Target: DUF7053 domain-containing protein from Sordariomycetidae.

Target sequence: MSSILNGTANVLHKTKLPAGATREQGVAMLHDHAFYLSCDPHLVKQSELKPDDARVKDAAPPPPPERVASAAVAGRARRFYEVHDLVHNLPGGLWDSNVVSTNEITDIEAGLFVRIRSPMAVVMDTFWEIRAVEGEEGAWELVEEITISASRLIVGLVKSLCEGGWEKIHEKMMERLKAELAAKKAAA

Starting binder: DDDDEDRRLVERLFRALYRLARFLNKDDPEEAASIVSRYFKEVKDNPDILKEFSRDDLEELLDEFR

Predicted structure:
């Protein structure tokens, strides 16, 4: 993307994992791509693209950040998904938008790397990681680090939009972990 | 004329940004609308930002939201 002057912005979100959740449970959750994609409340359809699909060729450059190469789970290639969202711009179905994005997903040792290519040439590179909470033994947190690349005209707007609306997504992830903990307790 | 074309282009940009905002801020349509409104006020207060972009630049940006 070079037709409009490029800008960059960053967003950081953190959420503690439920008490008793392990790092391994958090990472396994993040490696579940179908669940990860289902956390999008607008999702109507997602499908994995085959490596030889033209849409993969269009989306693959540039390579992921160098941090991804050093952190990637050995033997797991990045996978590409076409994601279809239905966005209700007005109530009552008066203005619905079908939005298509491409998600490039790489499993990393601490969680997940996702590159989303969205309309208006917005690219969001997100590291989802399970990290130890500093100064709190046995506590884990979900860390979402987003790097936004977009036209300098809109990058500030995109940053502001990403600083909101994230809480319900993290809540779905925490509810999954709570449900897994409850199920294990019941089975014991 | 050129002034009418520019006005229509800005209107299309506003509508595209609102759609983008609803897509990106997944949970709160009032928050999304508020953020877009503040953005356009900022652009009005700093119109030199738009002068850095030609009509072709803006058209290209909008084409990706088809």
């Amino acid at each position: 993307m070079s037709s409009i002057l490029n800008g960059t912005a960053n967003v950081l979100h953190k959420t503690k994992l439920p008490a008793g959740a392990t790092r391994e449970q958090g990472v396994a959750m993040l490696h579940d791509h179908a669940f990860y994609l289902s956390c999008d409340p607008h999702l109507v359809k997602q499908s994995e693209l085959k490596p030889d699909d033209a849409r993969v060729k269009d989306a693959a450059p540039p390579p992921p950040p160098e941090r991804v190469a050093s952190a990637a789970v050995a033997g797991r290639a990045r996978r590409f998904y076409e994601v279809h969202d239905l966005v209700h711009n007005l109530p009552g179905g008066l203005w619905d938008s079908n939005v298509v994005s491409t998600n490039e997903i790489t499993d990393i040792e601490a969680g997940l790397f996702v590159r989303i290519r969205s309309p208006m040439a917005v690219v969001m590179d997100t590291f989802w990681e399970i990290r130890a909470v500093e100064g709190e033994e046995g506590a884990w947190e979900l860390v979402e680090e987003i790097t936004i690349s977009a036209s300098r005209l809109i990058v500030g707007l995109v940053k502001s939009l990403c600083e909101g609306g994230w809480e319900k997504i993290h809540e779905k992830m925490m509810e999954r972990l709570k449900a897994e903990l409850a199920a294990k307790k019941a089975a014991a | 004329d050129d002034d009418d074309e520019d006005r229509r282009l800005v209107e299309r940009l506003f509508r595209a940004l609102y759609r983008l905002a609803r897509f990106l801020n997944k949970d709160d349509p009032e928050e999304a609308a508020s953020i877009v409104s503040r953005y356009f006020k900022e652009v009005k207060d700093n119109p030199d930002i738009l002068k850095e972009f030609s009509r072709d630049d803006l058209e290209e940006l909008l084409d990706e939201f088809r």

All structures were computed, as was every verdict on a change's effect on binding; nothing was measured.

## Step 1: F23Y/D48E/E52Q

F23Y/D48E/E52Q was predicted to bind better than the starting design and was carried forward. Binder Y23 kept the phenylalanine's contacts with target D85, V87 and V99, reached P119 and hydrogen-bonded to S118. Binder Q52 traded a salt bridge to target R152 for a hydrogen bond, while position 48 stayed off the interface. The added hydroxyl plausibly helped, but was not tested alone.

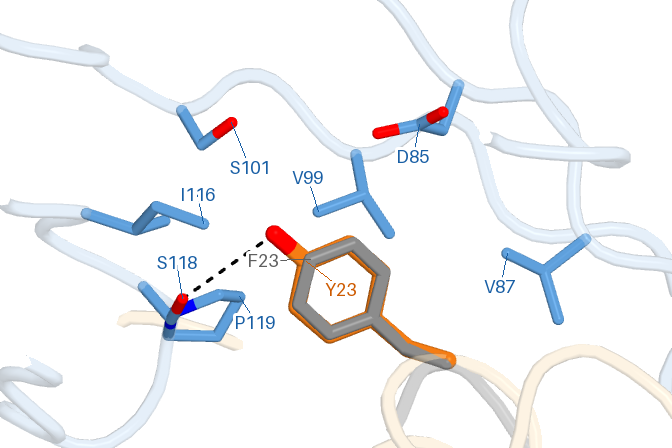
F23Y near target V87, V99 and S118, with the old side chain gray, the new one orange and target residues blue. In every panel, a dashed line is a polar contact in that particular model; the description keeps to bonds found in a majority of the models.

## Step 2: Y18L/D57V/E64I

With Y18L/D57V/E64I, the modelled interface deteriorated sharply. Binder L18 lost the tyrosine's hydrogen bond to the target's N89 backbone and its contact with W95, and I64 lost the glutamate's bonds to the target backbone at M120 and A121. Nonpolar contacts, including binder V57 against target L5, apparently could not compensate.

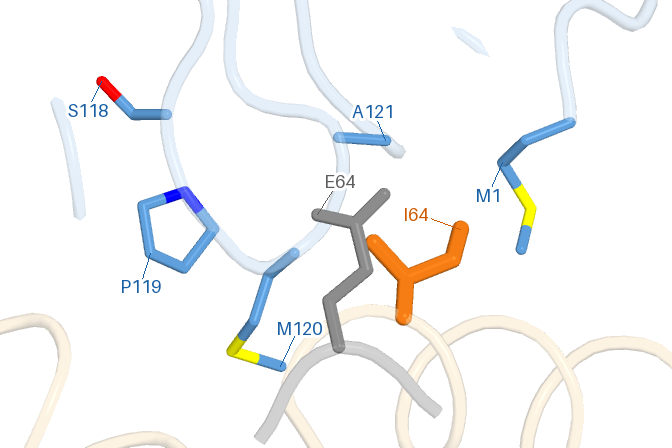
E64I beside target P119, M120 and A121.

## Step 3: L13A/A16E/L20F

L13A/A16E/L20F was expected to hurt badly. All three positions faced target M120 from the binder's first helix. Binder E16 largely lost the alanine's contact there, while the bulkier F20 additionally reached target S118 and P119. A charge and a large ring may have suited this nonpolar patch poorly.

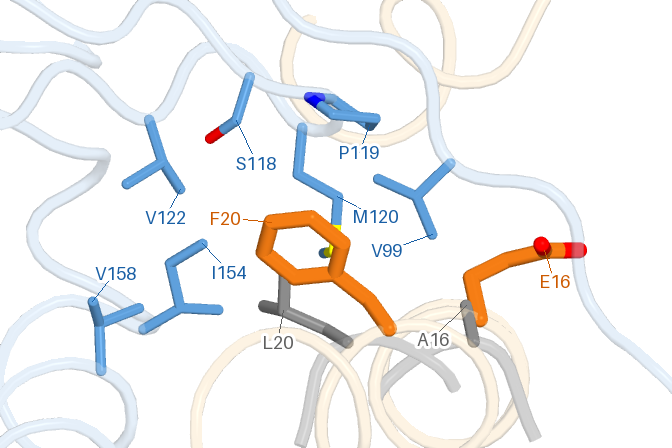
L20F and A16E near target P119, M120 and V122.

## Step 4: L20I/R22G/K26V

By the model, L20I/R22G/K26V was far less likely to bind, and it could not be placed reliably. Previously, binder L20 had lain against target M120 and V122, R22 had hydrogen-bonded to target H42 and H88, and K26 had paired with target D40. Glycine and a β-branched isoleucine may have weakened the first helix.

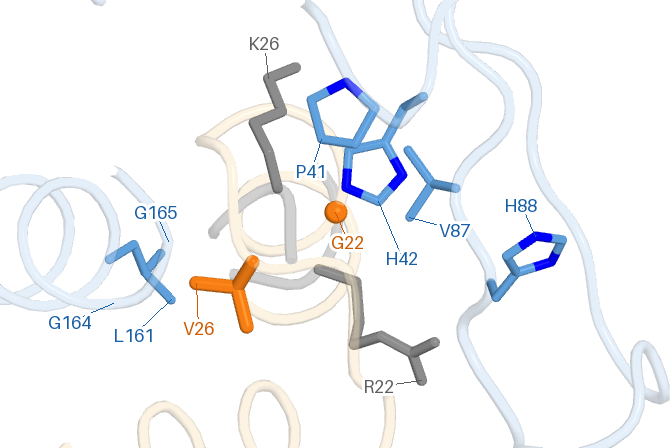
K26V and R22G near target P41, H42 and H88.

## Step 5: R22D/Y23I/Y39W

R22D/Y23I/Y39W was predicted to be very damaging, leaving the binder's placement uncertain. It removed the hydroxyls through which binder Y23 and Y39 could bond to target S118 and the L153 backbone, respectively, along with the arginine beside target N89. Any of these losses could have mattered.

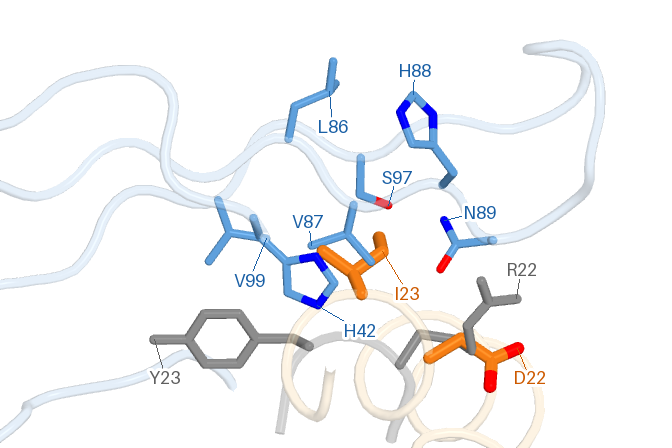
Y23I and R22D overlaid on the earlier pose, near target V87, H88 and N89.

## Step 6: L24F/N25Y/F65W

L24F/N25Y/F65W left predicted binding about level and was not kept. Binder F24 and W65 retained their predecessors' contacts, with F24 adding target C162. In the binder's loop, Y25 hydrogen-bonded to target D40 and met P41, H42 and I169. Losses elsewhere, including binder L20 against target V122, may have offset these additions.

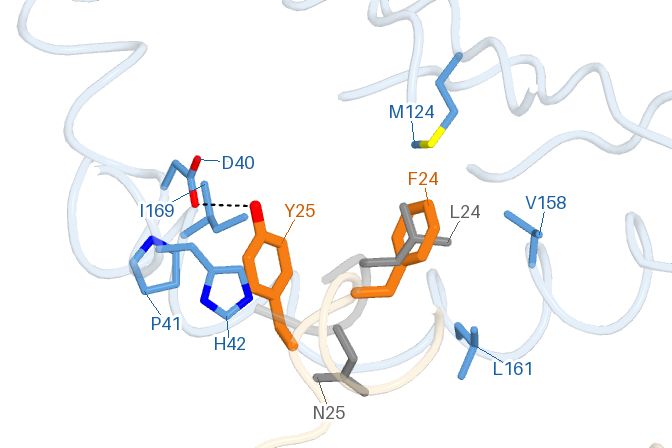
L24F and N25Y among target D40, H42, M124 and L161.

## Step 7: A21E/R22N/K26E

The A21E/R22N/K26E variant was predicted to bind much worse, and no dependable complex emerged. Binder A21 had sat against target L161, and K26 had formed a salt bridge with target D40. The glutamates would presumably have put one negative charge against a leucine and another near a like charge.

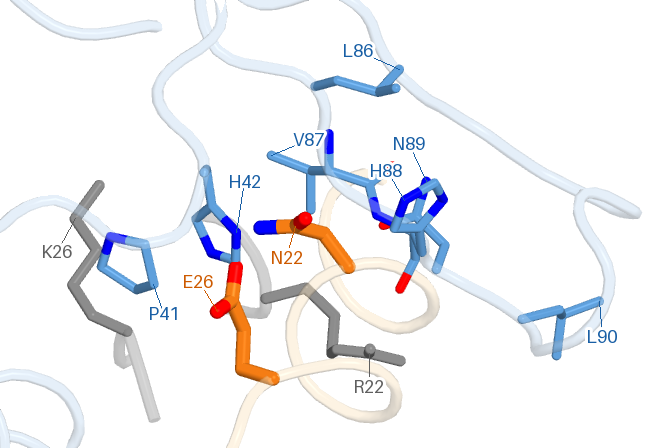
K26E and R22N overlaid on the earlier pose, near target P41, H42 and N89.

## Step 8: K26Y/F53D/L58F

K26Y/F53D/L58F was expected to hurt. Binder Y26 lay against target P41, H42 and I169 but gave up the D40 salt bridge. Binder D53 lost the phenylalanine's contacts with target R152 and L153, and although F58 now reached L153, this nonpolar residue may have been less well covered overall.

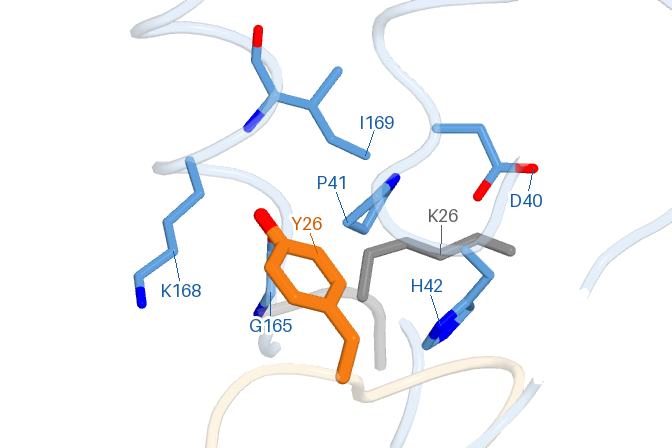
K26Y beside target D40, P41, H42 and I169.

## Step 9: K26S/D27Q/E64D

K26S/D27Q/E64D was predicted to be tolerated, without displacing the best design so far. Binder S26 lost the salt bridge to target D40, and Q27 lost contact with target K168, suggesting that neither interaction was essential. The shorter D64 still hydrogen-bonded to the target backbone at M120 and A121.

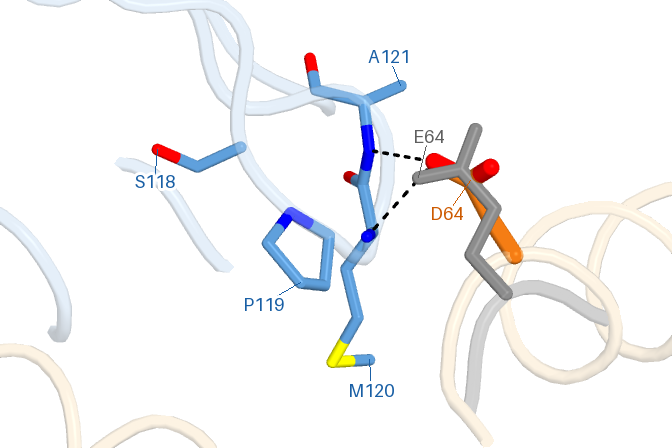
E64D beside target P119, M120 and A121.

## Step 10: Y18F/N25S/L58G

The modelled interface deteriorated greatly with Y18F/N25S/L58G. Binder F18 still touched target N89 and W95 but lacked the hydroxyl to bond to the N89 backbone, while S25 gained a backbone hydrogen bond to target H42. Binder G58 lost a marginal contact with target L153 and may also have loosened the fourth helix.

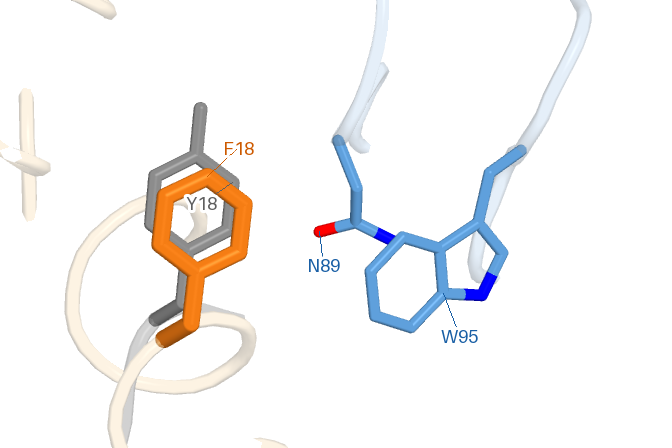
Y18F beside target N89 and W95.

## Step 11: Y18R/V36E/F53M

Y18R/V36E/F53M made binding far less likely, by the model, and gave no trustworthy placement. It removed the binder's rings facing target N89 and W95 (Y18) and R152 and L153 (F53). Binder V36 had only grazed target L157, so a charge there might instead have disturbed the binder's own fold.

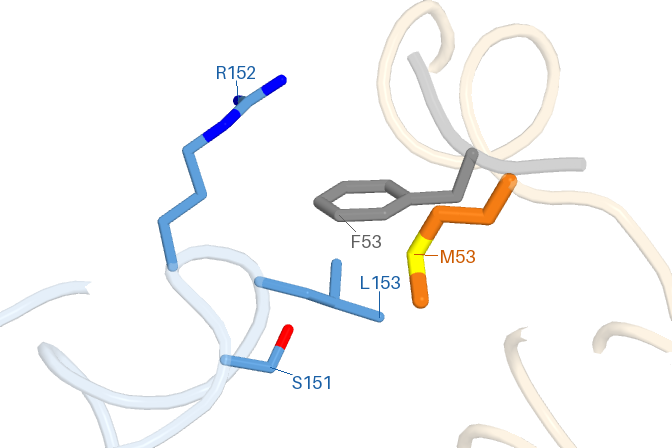
F53M overlaid on the earlier pose, near target S151, R152 and L153.

## Step 12: K26P/Y39F/D57Q

K26P/Y39F/D57Q was predicted to be advantageous and became the best design so far. Binder P26 rested against target P41 and H42, giving up the D40 salt bridge. Binder F39 exchanged a hydrogen bond to the target's L153 backbone for packing against that residue and kept L157, while position 57 still only brushed target L5. A stiffer loop or a better nonpolar match could explain the gain.

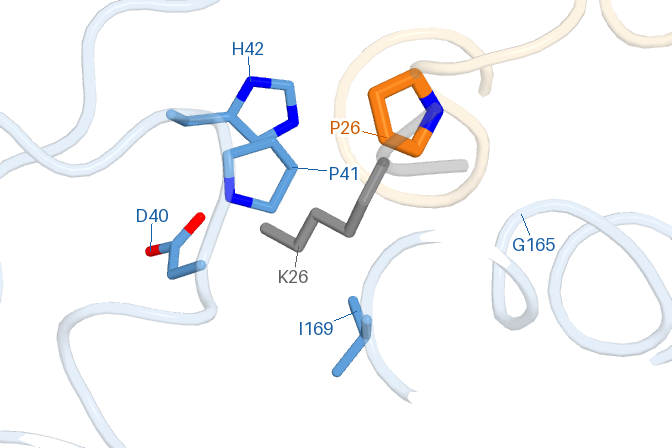
K26P beside target D40, P41 and H42.

## Step 13: R8A/R22Y/L62I

With R8A/R22Y/L62I, the modelled interface improved, and all three substitutions were kept. Only position 22 touched the target: the tyrosine stayed against N89, lost the arginine's bond to the H88 backbone and bonded to H42 through its own backbone. Binder N25 and D27 gained contact with target G165, while Y18 let go of target N89. Closer seating of the binder's loop may have contributed.

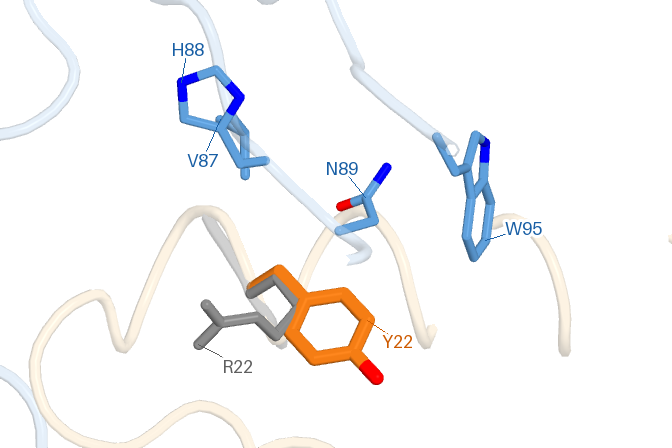
R22Y near target V87, H88, N89 and W95.

## Step 14: Y18L/D45A/E64D

Y18L/D45A/E64D was predicted to bind about equally well and was not adopted. Binder L18 leaned on target W95, D64 bonded to the target backbone at M120 and A121, and position 45 made no lasting contact. Y18L had been part of a large predicted loss in step 2, but its companions differed here, and the tyrosine's bond to target N89 was already gone.

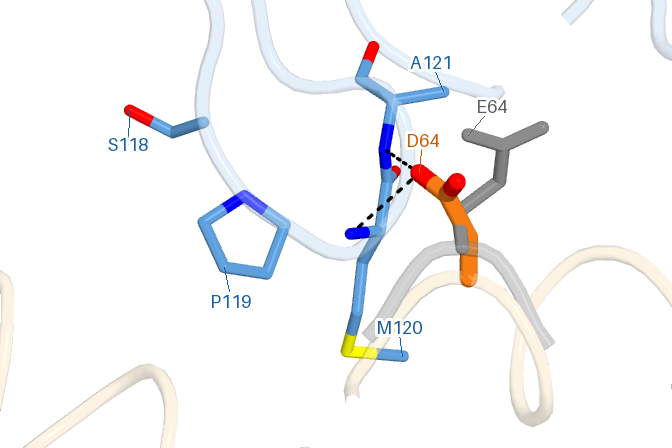
E64D near target S118, M120 and A121.

## Step 15: L17A/R19K/K44M

L17A/R19K/K44M was expected to hurt severely, and the binder shifted on the target. Binder L17 had spanned target M120, I154 and L157, whereas alanine scarcely reached L157. Binder K19 kept target W95 but lost the hydrogen bond to S97, and position 44 stayed off the interface. The lost bulk, the lost bond or both probably unseated the first helix.

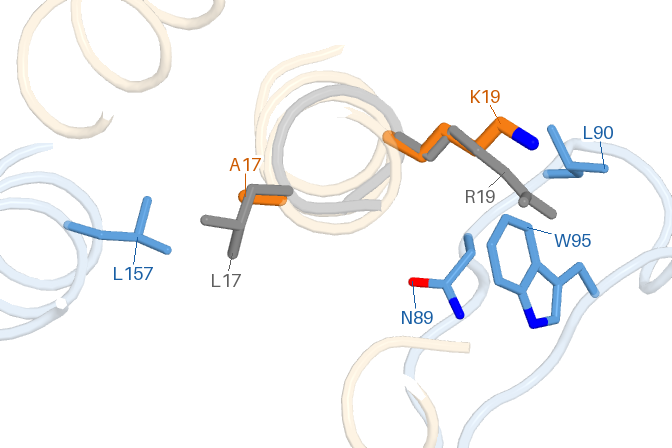
R19K and L17A near target W95 and L157, with the old binder overlaid on the new pose.

## Step 16: R15K/I49L/E64D

The modelled interface held steady with R15K/I49L/E64D, so the best design so far stood. These conservative substitutions preserved the local chemistry: binder K15 still lay against target W95, L49 still skimmed target L153, and D64 bonded to the target backbone at M120 and A121.

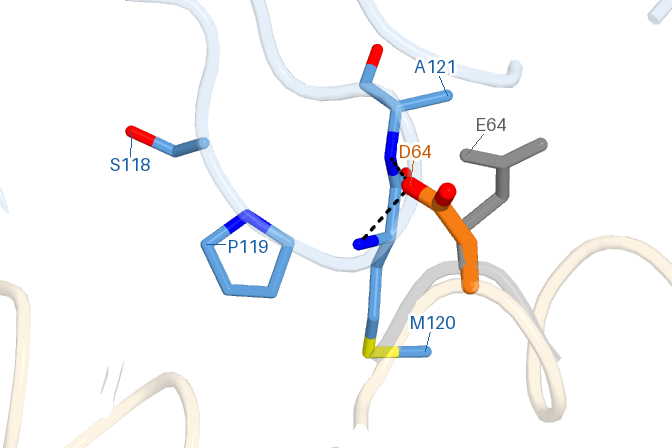
E64D alongside target P119, M120 and A121.

## Step 17: Y23V/E64F/R66E

Y23V/E64F/R66E was predicted to be highly damaging, with no reliable bound arrangement. Valine lacked the reach and hydroxyl with which binder Y23 had engaged target V87, V99 and S118, a plausible cause. However, the set also replaced the binder's acid beside target M120 and A121 and reversed a charge near target N98.

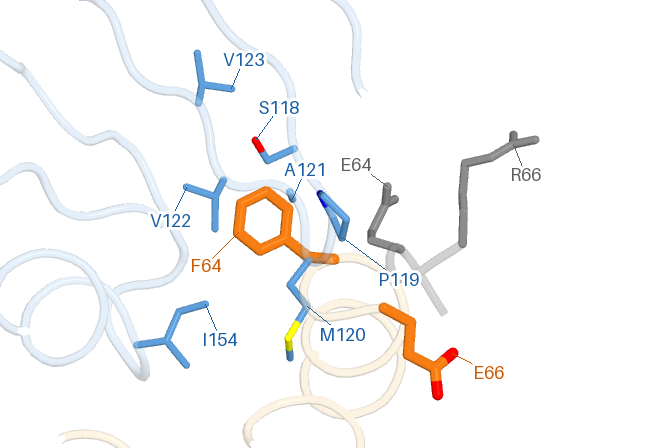
E64F and R66E overlaid on the earlier pose, near target P119, M120 and A121.

## Step 18: A16Q/L24G/N25Q

A16Q/L24G/N25Q was predicted to bind far worse, and its position on the target was unresolved. Glycine removed the binder side chain that had nestled among target M124, V158 and L161. The longer glutamines may also have fitted poorly where binder A16 had met target M120 and N25 had met target G164 and G165.

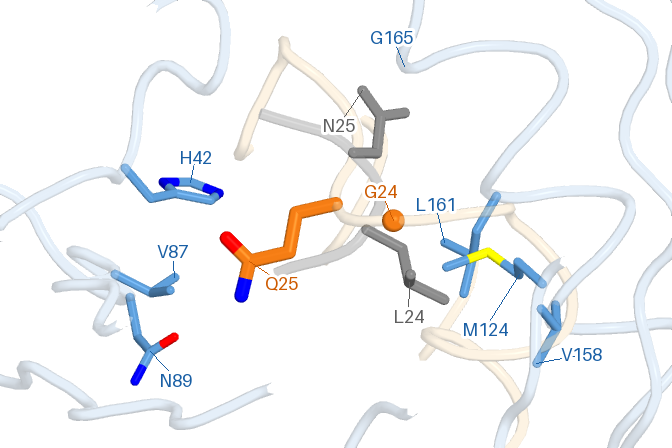
L24G and N25Q overlaid on the earlier pose, near target M124, V158, L161 and G165.

## The final design and what the predictions favor

The overall best design came from step 13: DDDDEDRALVERLFRALYRLAYYLNPDDPEEAASIVSRFFKEVKDNPEILKQFSRDQLEELIDEFR

It combined F23Y/D48E/E52Q, K26P/Y39F/D57Q and R8A/R22Y/L62I. Its interface was modelled with confidence, and it was predicted to bind far better than the start.

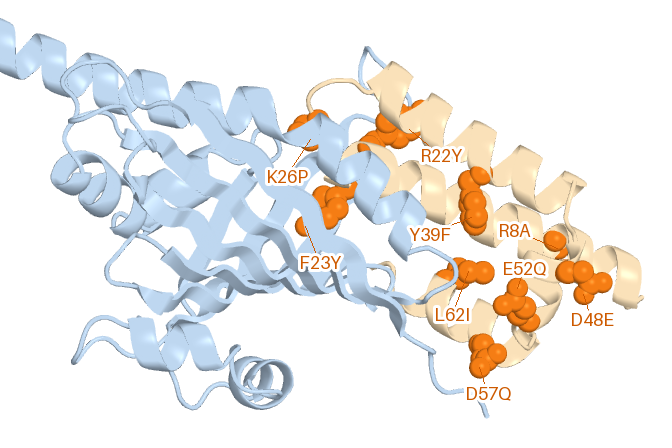
The final complex, with the target pale blue, the binder pale orange and side chains that differ from the start as orange spheres.

Because substitutions always came in sets, preferences at single positions remained inferences. The predictions favored a first helix with leucines at 17, 20 and 24 and alanines at 16 and 21, covering the target's nonpolar surface from M120 and V122 to L157 and L161. Alongside these, they favored binder Y23 and R19, hydrogen-bonded to target S118 and S97 respectively, and tyrosine at 22 against target N89. Proline at binder 26 suited target P41 and H42, and phenylalanines at 39 and 53 suited target L153. Either acid served at binder 64, and phenylalanine was tolerated at 24.

The predictions disfavored sets that shrank binder L17 or L24, removed the ring at 23 or 53, put glycine into a helix, placed acids at 16 or 21, or made 64 hydrophobic. Extra contacts alone did not ensure better predicted binding, and the salt bridge to target D40 appeared dispensable.